The target is the mobilization protein MobS from Moraxellaceae.

Target sequence: MSLLIDESSKEQQRINELQRQLNAKLEKQSKDETRQKILLGAFFLDLLKHDKVDGLRQYTVDSLDKFLSRDGDRTLLSPVLTNVKKLIGQSVSPINKLQNTHLGDKQ

Starting minibinder: SDELQRLLQELLREEEPPFFLVAGGAIIVGAAEYAREGRISPEEAREIMRFAIRWVREEMRGMPPEEYEKARRILERFARVVERQ

Modelled complex:
Amino acid sequence: MSLLIDESSKEQQRINELQRQLNAKLEKQSKDETRQKILLGAFFLDLLKHDKVDGLRQYTVDSLDKFLSRDGDRTLLSPVLTNVKKLIGQSVSPINKLQNTHLGDKQ
Amino acid sequence: SDELQRLLQELLREEEPPFFLVAGGAIIVGAAEYAREGRISPEEAREIMRFAIRWVREEMRGMPPEEYEKARRILERFARVVERQ
Repeated sequence: MSLLIDESSKEQQRINELQRQLNAKLEKQSKDETRQKILLGAFFLDLLKHDKVDGLRQYTVDSLDKFLSRDGDRTLLSPVLTNVKKLIGQSVSPINKLQNTHLGDKQ
Repeated sequence: SDELQRLLQELLREEEPPFFLVAGGAIIVGAAEYAREGRISPEEAREIMRFAIRWVREEMRGMPPEEYEKARRILERFARVVERQ
């Protein structure tokens, strides 16, 4: 065995390896949390698409912009709000739809 | 369940319910509905509900103190029903 092997250098190598392992675990945890939020968002969008929760479509149209703090996020999600507004209009009775259209033309 | 839907409708009648609380409640109700329809398993539904509750609790940490206690009580009512299932 070489007496030139530095035990302090071996210990530093072990510390560096533990730090790399910790960083990998933290990155994995962060990716898992991001994936969970993406899946919850996809589930929420599915509830809107299928009208599974009474009142949710209208609440989302009225309130989502207030929740979003960044203009970039509002721009990113504006197609979602447009699509949900279309879905609400398709579920309104013909009489109610005609009334809303007439009133919406007034300034 | 009917109780989860009733809790959500009570929340929607509030003057300005926080978005994350309504969204979390809706996810919980929707998971229960899909499980009842057989579209997801009861265990999958319970996992979705637990994730939603955890997410709402994290969002509540940023609430003003005067609003926190009311939101906490509403979430606890959802959580009690979820735990019974």

All structures and changes in binding described here are computed, not measured.

## Trial 1

In the binder's second helix, F20 rests against target F67, and A26 against target V53 and L56. Would F20M/A26I be expected to raise or lower binding?

Result: Lower it sharply, most likely. No reliable binding pose emerges. Branched isoleucine may crowd a space suited to alanine, though this pair cannot separate the edits.

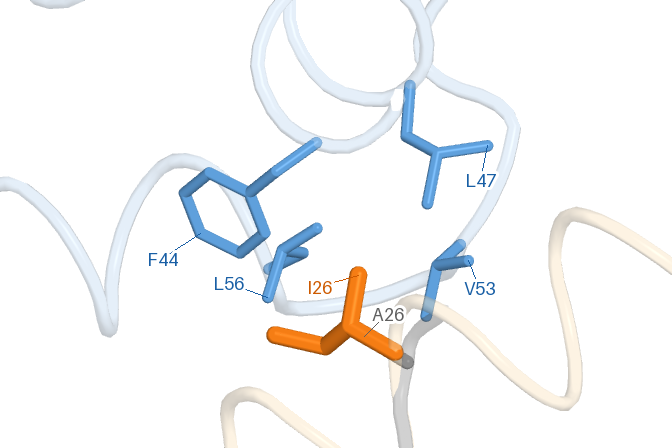
A26I overlaid on the earlier pose near target V53 and L56, with the old side chain gray, the new one orange and target residues blue. Each close-up shows one of several predicted models, with close polar atoms joined by dashes; a bond that most other predictions lack is treated as absent in the text.

## Trial 2

Binder loop residue P18 and neighbouring F19 both hydrogen-bond to target Y59 through the backbone. F19 also packs against target F44, Y59, L64 and F67. Is P18E/F19K predicted to hurt binding?

Result: Yes, badly. The model finds no convincing complex, plausibly because two charges arrive beside a largely nonpolar patch.

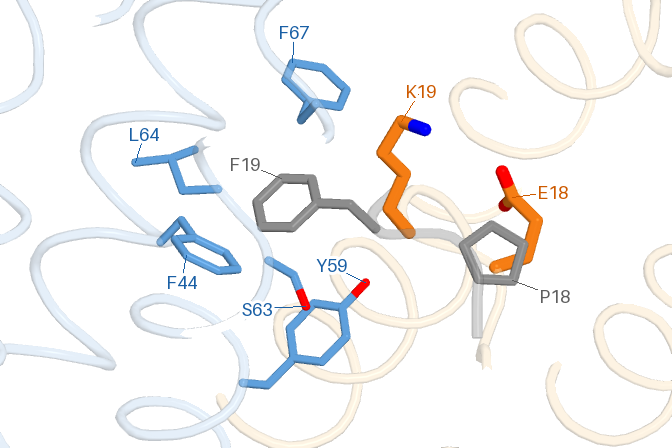
P18E/F19K with target F44, Y59, L64 and F67.

## Trial 3

F19A/G30A changes that same phenylalanine and a second-helix glycine that grazes target F43, L47 and V53. Would this variant be a predicted improvement on the current lead?

Result: No, a major setback, with no dependable pose. Alanine probably leaves the aromatic ring's space empty, while an added methyl at position 30 could crowd the interface.

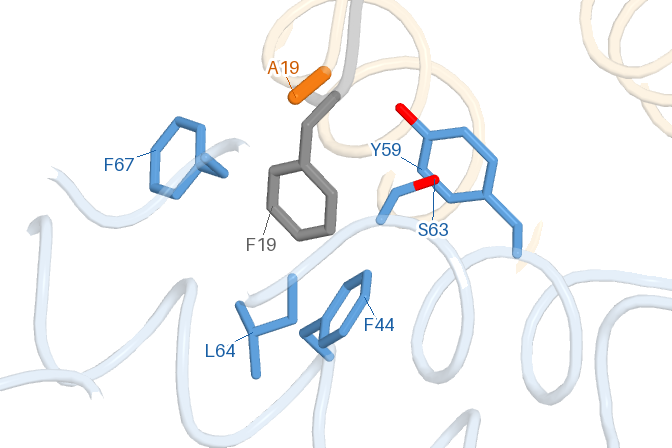
F19A with target F44, Y59, L64 and F67.

## Trial 4

In the second helix, A23 touches target F44, and I27 touches target L40, F43 and F44. Is predicted binding gained or reduced with A23P/I27R?

Result: Greatly reduced, and the binder cannot be placed with confidence. Proline can disrupt a helix and arginine brings charge to a hydrophobic surface, so either could be responsible.

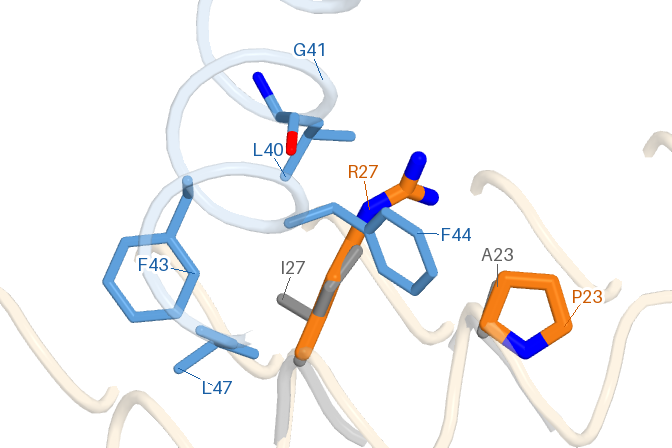
A23P/I27R overlaid on the earlier pose near target L40, F43 and F44.

## Trial 5

F19 sits in the cluster around target Y59 and F67, while third-helix I48 leans on target F43. What happens to modelled binding with F19I/I48D?

Result: It gets much weaker, leaving no credible pose. Isoleucine may be a poor substitute for a flat ring, and aspartate is ill suited to a nonpolar contact.

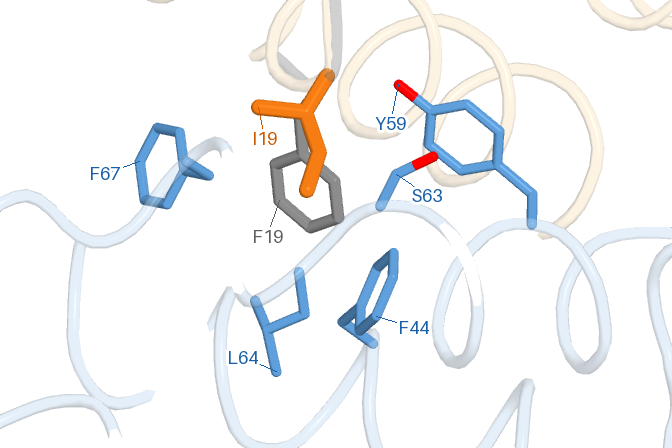
F19I with target F44, Y59, L64 and F67.

## Trial 6

F20 contacts target F67, and third-helix W55 contacts target L40. Is F20M/W55F expected to favour binding or disfavour it?

Result: Favour it, and this variant becomes the current lead. M20 keeps the contact with target F67, while F55 packs against target K37 as well as L40. The smaller ring may fit better, although neither edit is tested alone. Since methionine is tolerated here, A26I is the likelier culprit in trial 1.

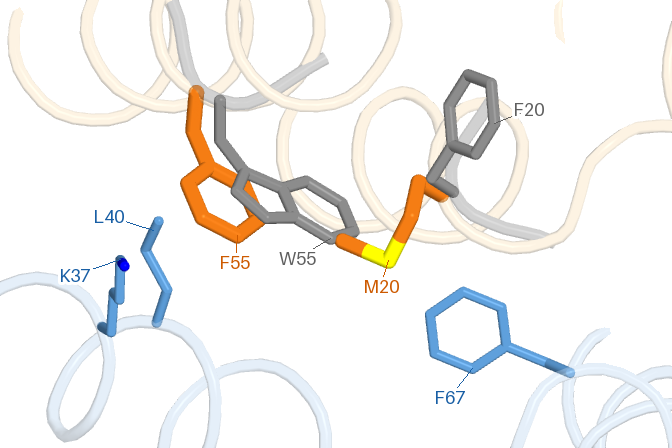
F20M/W55F with target K37, L40 and F67.

## Trial 7

In the current lead, F19 packs against target Y59, S63, L64 and F67, and the binder's second-helix E33 brushes target K52. Would F19Y/E33A be expected to raise or lower binding?

Result: Lower it considerably, most likely. Y19 still touches target Y59 and F67 but loses the other two contacts and the backbone hydrogen bond. A33 makes no lasting contact. The added hydroxyl may unseat the ring, and removing a negative charge near lysine could contribute.

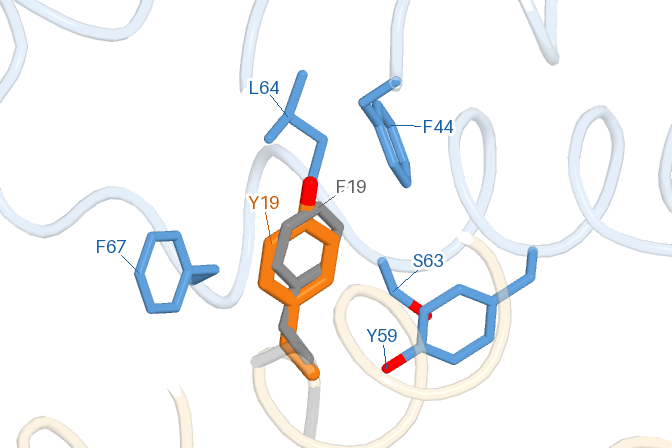
F19Y with target Y59, S63, L64 and F67.

## Trial 8

Along the second helix, V22 touches target Y59, while G30 and A31 lie lightly against target F43. Y34 packs against target F43, L47 and K52 and hydrogen-bonds to target D46. Is V22M/G30W/A31F/Y34K predicted to hurt binding?

Result: Yes, severely, and no trustworthy pose remains. Two large rings probably cannot fit where the helix runs close to the target, and lysine gives up tyrosine's aromatic surface.

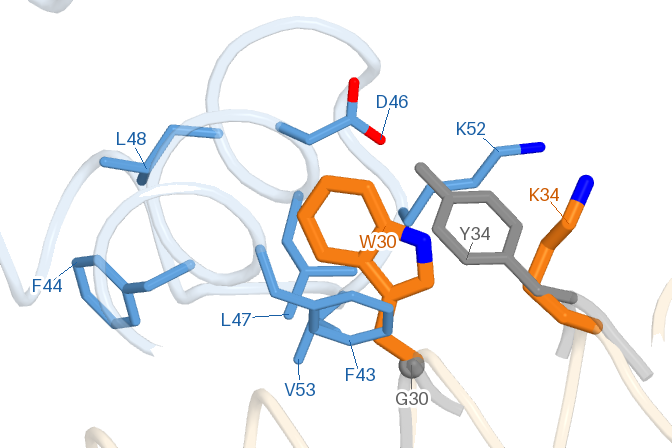
G30W/Y34K overlaid on the earlier pose near target F43, D46, L47 and K52.

## Trial 9

M20 touches target F67, and loop residue R39 forms a salt bridge with target D46. In the third helix, F51 meets target Q36, and F55 meets target K37 and L40. Would M20F/R39L/F51M/F55L be a predicted improvement?

Result: No, a lateral change, so the current lead stays. F20 and L39 make no stable contacts, M51 adds target L40, and L55 keeps both partners. Elsewhere, binder A26 loses target V53, and binder E58 approaches the like-charged target E33. Gains and losses may cancel, but rings at 51 and 55 appear dispensable.

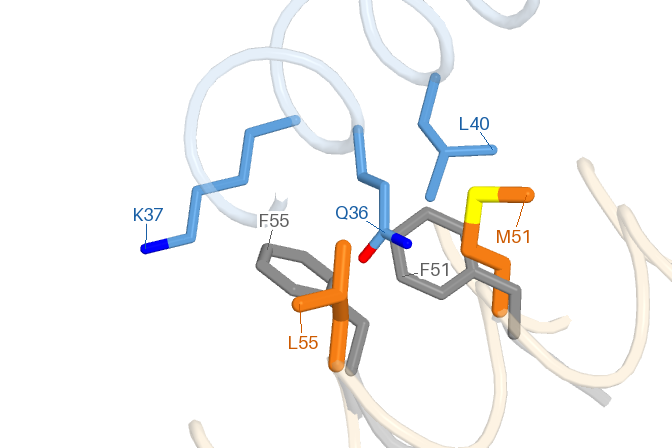
F51M/F55L with target Q36, K37 and L40.

## Trial 10

F51 packs against target Q36, while fourth-helix A79 has no regular partner on the target. Is predicted binding gained or reduced with F51Y/A79V?

Result: Neither; it is about the same, and the edits are not kept. Y51 adds target L40, binder A31 settles against target F43, and V79 stays out of contact. These extra contacts apparently count for little here.

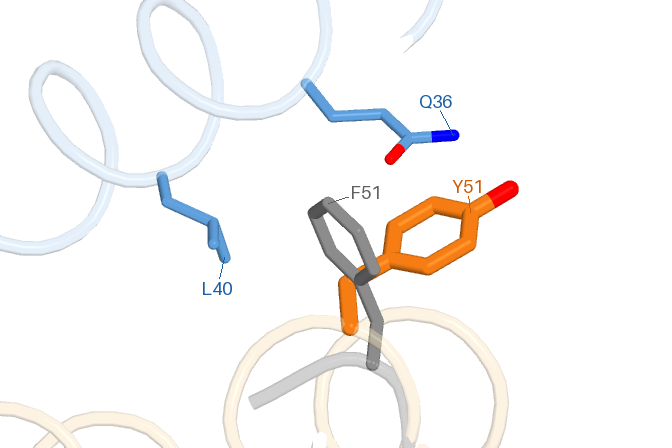
F51Y with target Q36 and L40.

## Trial 11

First-helix L8 and A26 both touch target V53, with A26 also reaching target L56. A31 skims target F43, and F51 meets target Q36. What happens to modelled binding with L8M/A26Q/A31K/F51V?

Result: It weakens greatly, with no well-defined complex. Long polar side chains at 26 and 31 probably suit these close, nonpolar sites poorly, though four edits share the blame.

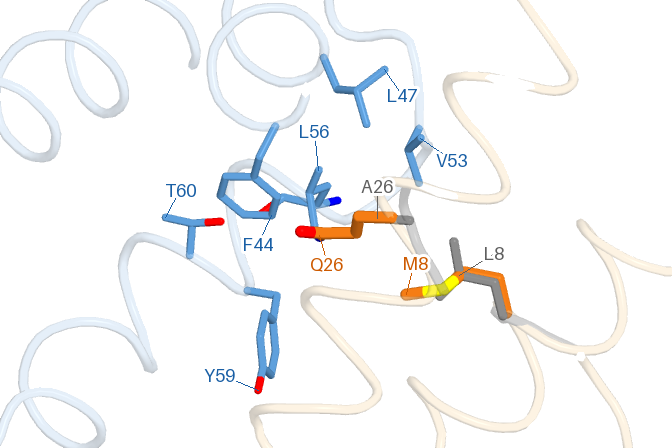
L8M/A26Q overlaid on the earlier pose near target V53, L56 and Y59.

## Trial 12

First-helix R13 has no steady partner, F19 occupies its usual cluster, second-helix E37 forms a salt bridge with target K52, and F51 touches target Q36. Is R13A/F19P/E37R/F51Y expected to favour binding or disfavour it?

Result: Strongly disfavour it. P19 retains only target F67, R37 puts a positive charge beside target K52, Y51 just grazes target L40, and A13 makes no contact. Lost packing and charge repulsion are both plausible causes. Proline also lacks the backbone NH needed to donate a hydrogen bond.

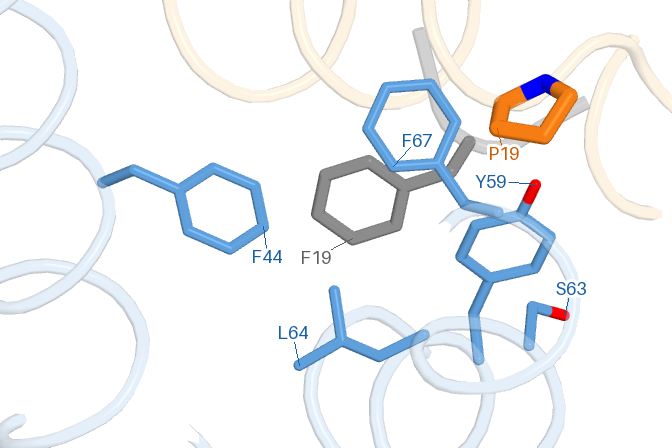
F19P with target Y59, S63, L64 and F67.

## Trial 13

Loop residue P17 and F19 both pack against target Y59 and hydrogen-bond to it through the backbone. A26 touches target V53 and L56, and E37 pairs with target K52. Would P17R/F19L/A26K/E37K be expected to raise or lower binding?

Result: Lower it steeply, most likely, as no reliable pose is found. Leucine is nonpolar but lacks the ring, and the three new positive charges face sites that seem unsuited to them.

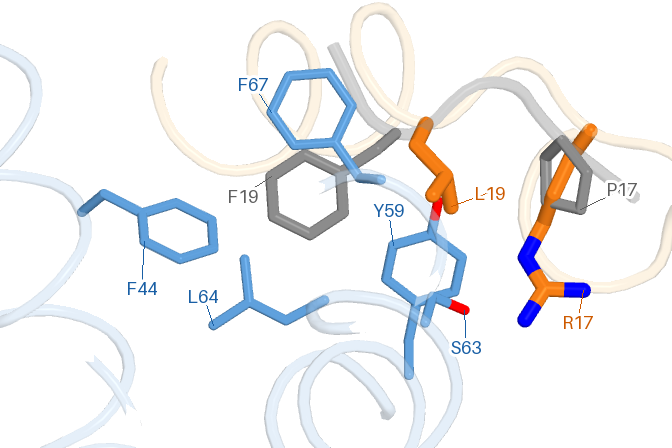
P17R/F19L overlaid on the earlier pose near target Y59, L64 and F67.

## Trial 14

I27 packs against target L40 and F43, and F51 against target Q36. The binder's third-helix E44 and E47 have no persistent target contacts. Is I27L/E44G/E47Q/F51Y predicted to hurt binding?

Result: No, it helps, and all four edits enter the current lead. L27 adds target F44, Y51 adds target L40, and G44 and Q47 stay out of contact. Binder A31 gains target F43, while A26 loses target V53. Leucine's shape may suit this patch better, and F51Y brought no gain in trial 10, but the removal of two negative charges could also matter.

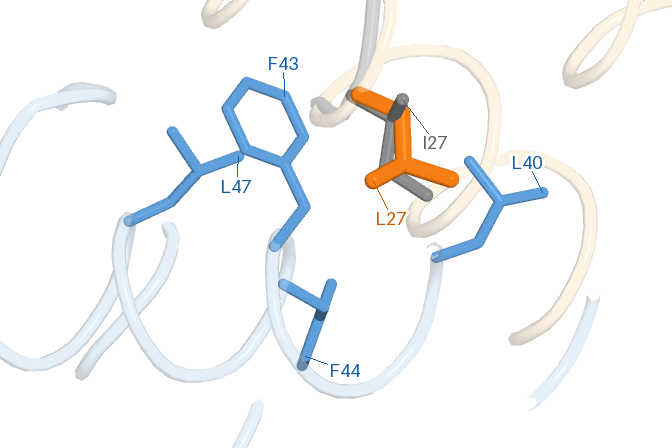
I27L with target L40, F43 and F44, the old binder overlaid on the new pose.

## Trial 15

First-helix Q9 hydrogen-bonds to the backbone of target D54, while R39 now has no steady partner. Would swapping the current lead for Q9V/R39D be a predicted improvement?

Result: No, a large setback. Neither new residue holds a contact, and binder L12 loses target G55. Valine's side chain cannot make the hydrogen bond, which may loosen the first helix. The contacts do not reveal what the charge reversal contributes.

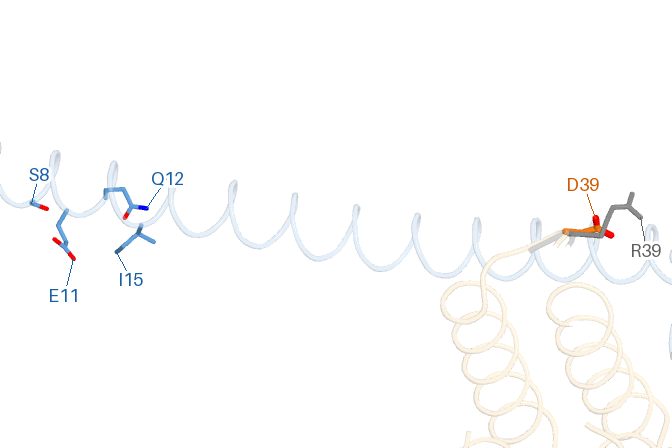
R39D with target S8, E11, Q12 and I15.

## Trial 16

Y34 packs against target F43, L47 and K52 and hydrogen-bonds to target D46. Loop residue S41 makes no lasting contact. Is predicted binding gained or reduced with Y34I/S41Q?

Result: Reduced, so the current lead stays. I34 keeps only target F43, and Q41 finds no partner. Losing tyrosine's reach and hydroxyl is the likelier explanation.

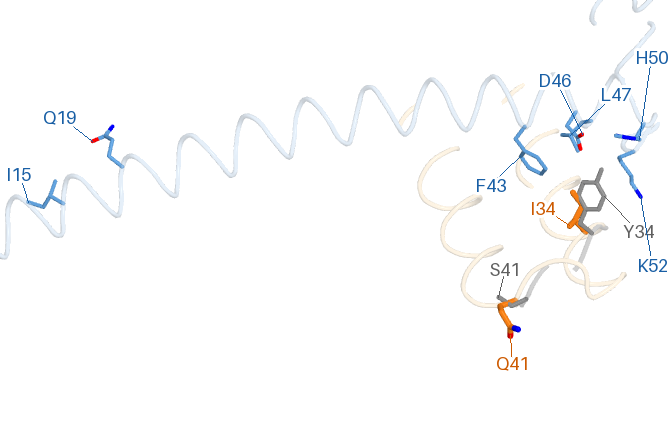
Y34I/S41Q with target F43, D46, L47 and K52.

## What the predictions favour

The best design comes from trial 14 and carries F20M/I27L/E44G/E47Q/F51Y/W55F. It is predicted to bind far better than the start, with a confidently modelled interface.

Final sequence: SDELQRLLQELLREEEPPFMLVAGGALIVGAAEYAREGRISPEGARQIMRYAIRFVREEMRGMPPEEYEKARRILERFARVVERQ

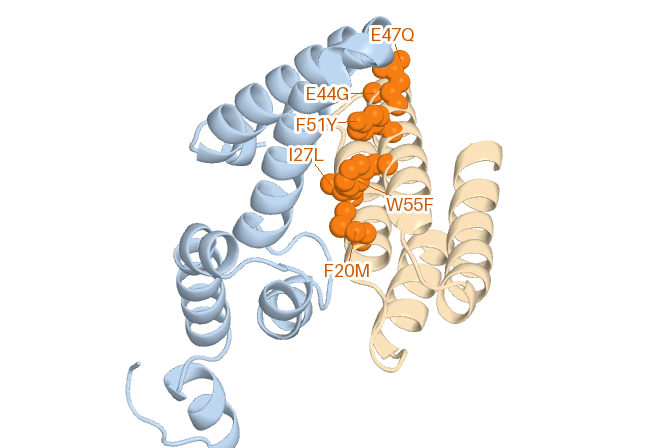
The final complex, with the target pale blue, the binder pale orange and side chains that differ from the start as orange spheres.

The predictions favour a largely nonpolar face built on the binder's second helix. F19 sits against target Y59, S63, L64 and F67, and every variant replacing it fares far worse, though each carries other edits too. Leucine suits position 27, against target L40, F43 and F44, with I48 also covering target F43. Positions 23, 26, 30 and 31 appear to need small side chains. Positions 20, 51 and 55 are more forgiving, with methionine, tyrosine and phenylalanine in the best design.

Around this core, the predictions favour keeping the polar links: Q9 to the backbone of target D54, the backbone of P17 and F19 to target Y59, Y34 to target D46, and E37 to target K52. They argue against charges in the hydrophobic patches, bulk or proline where the second helix lies close to the target, and a positive residue facing target K52.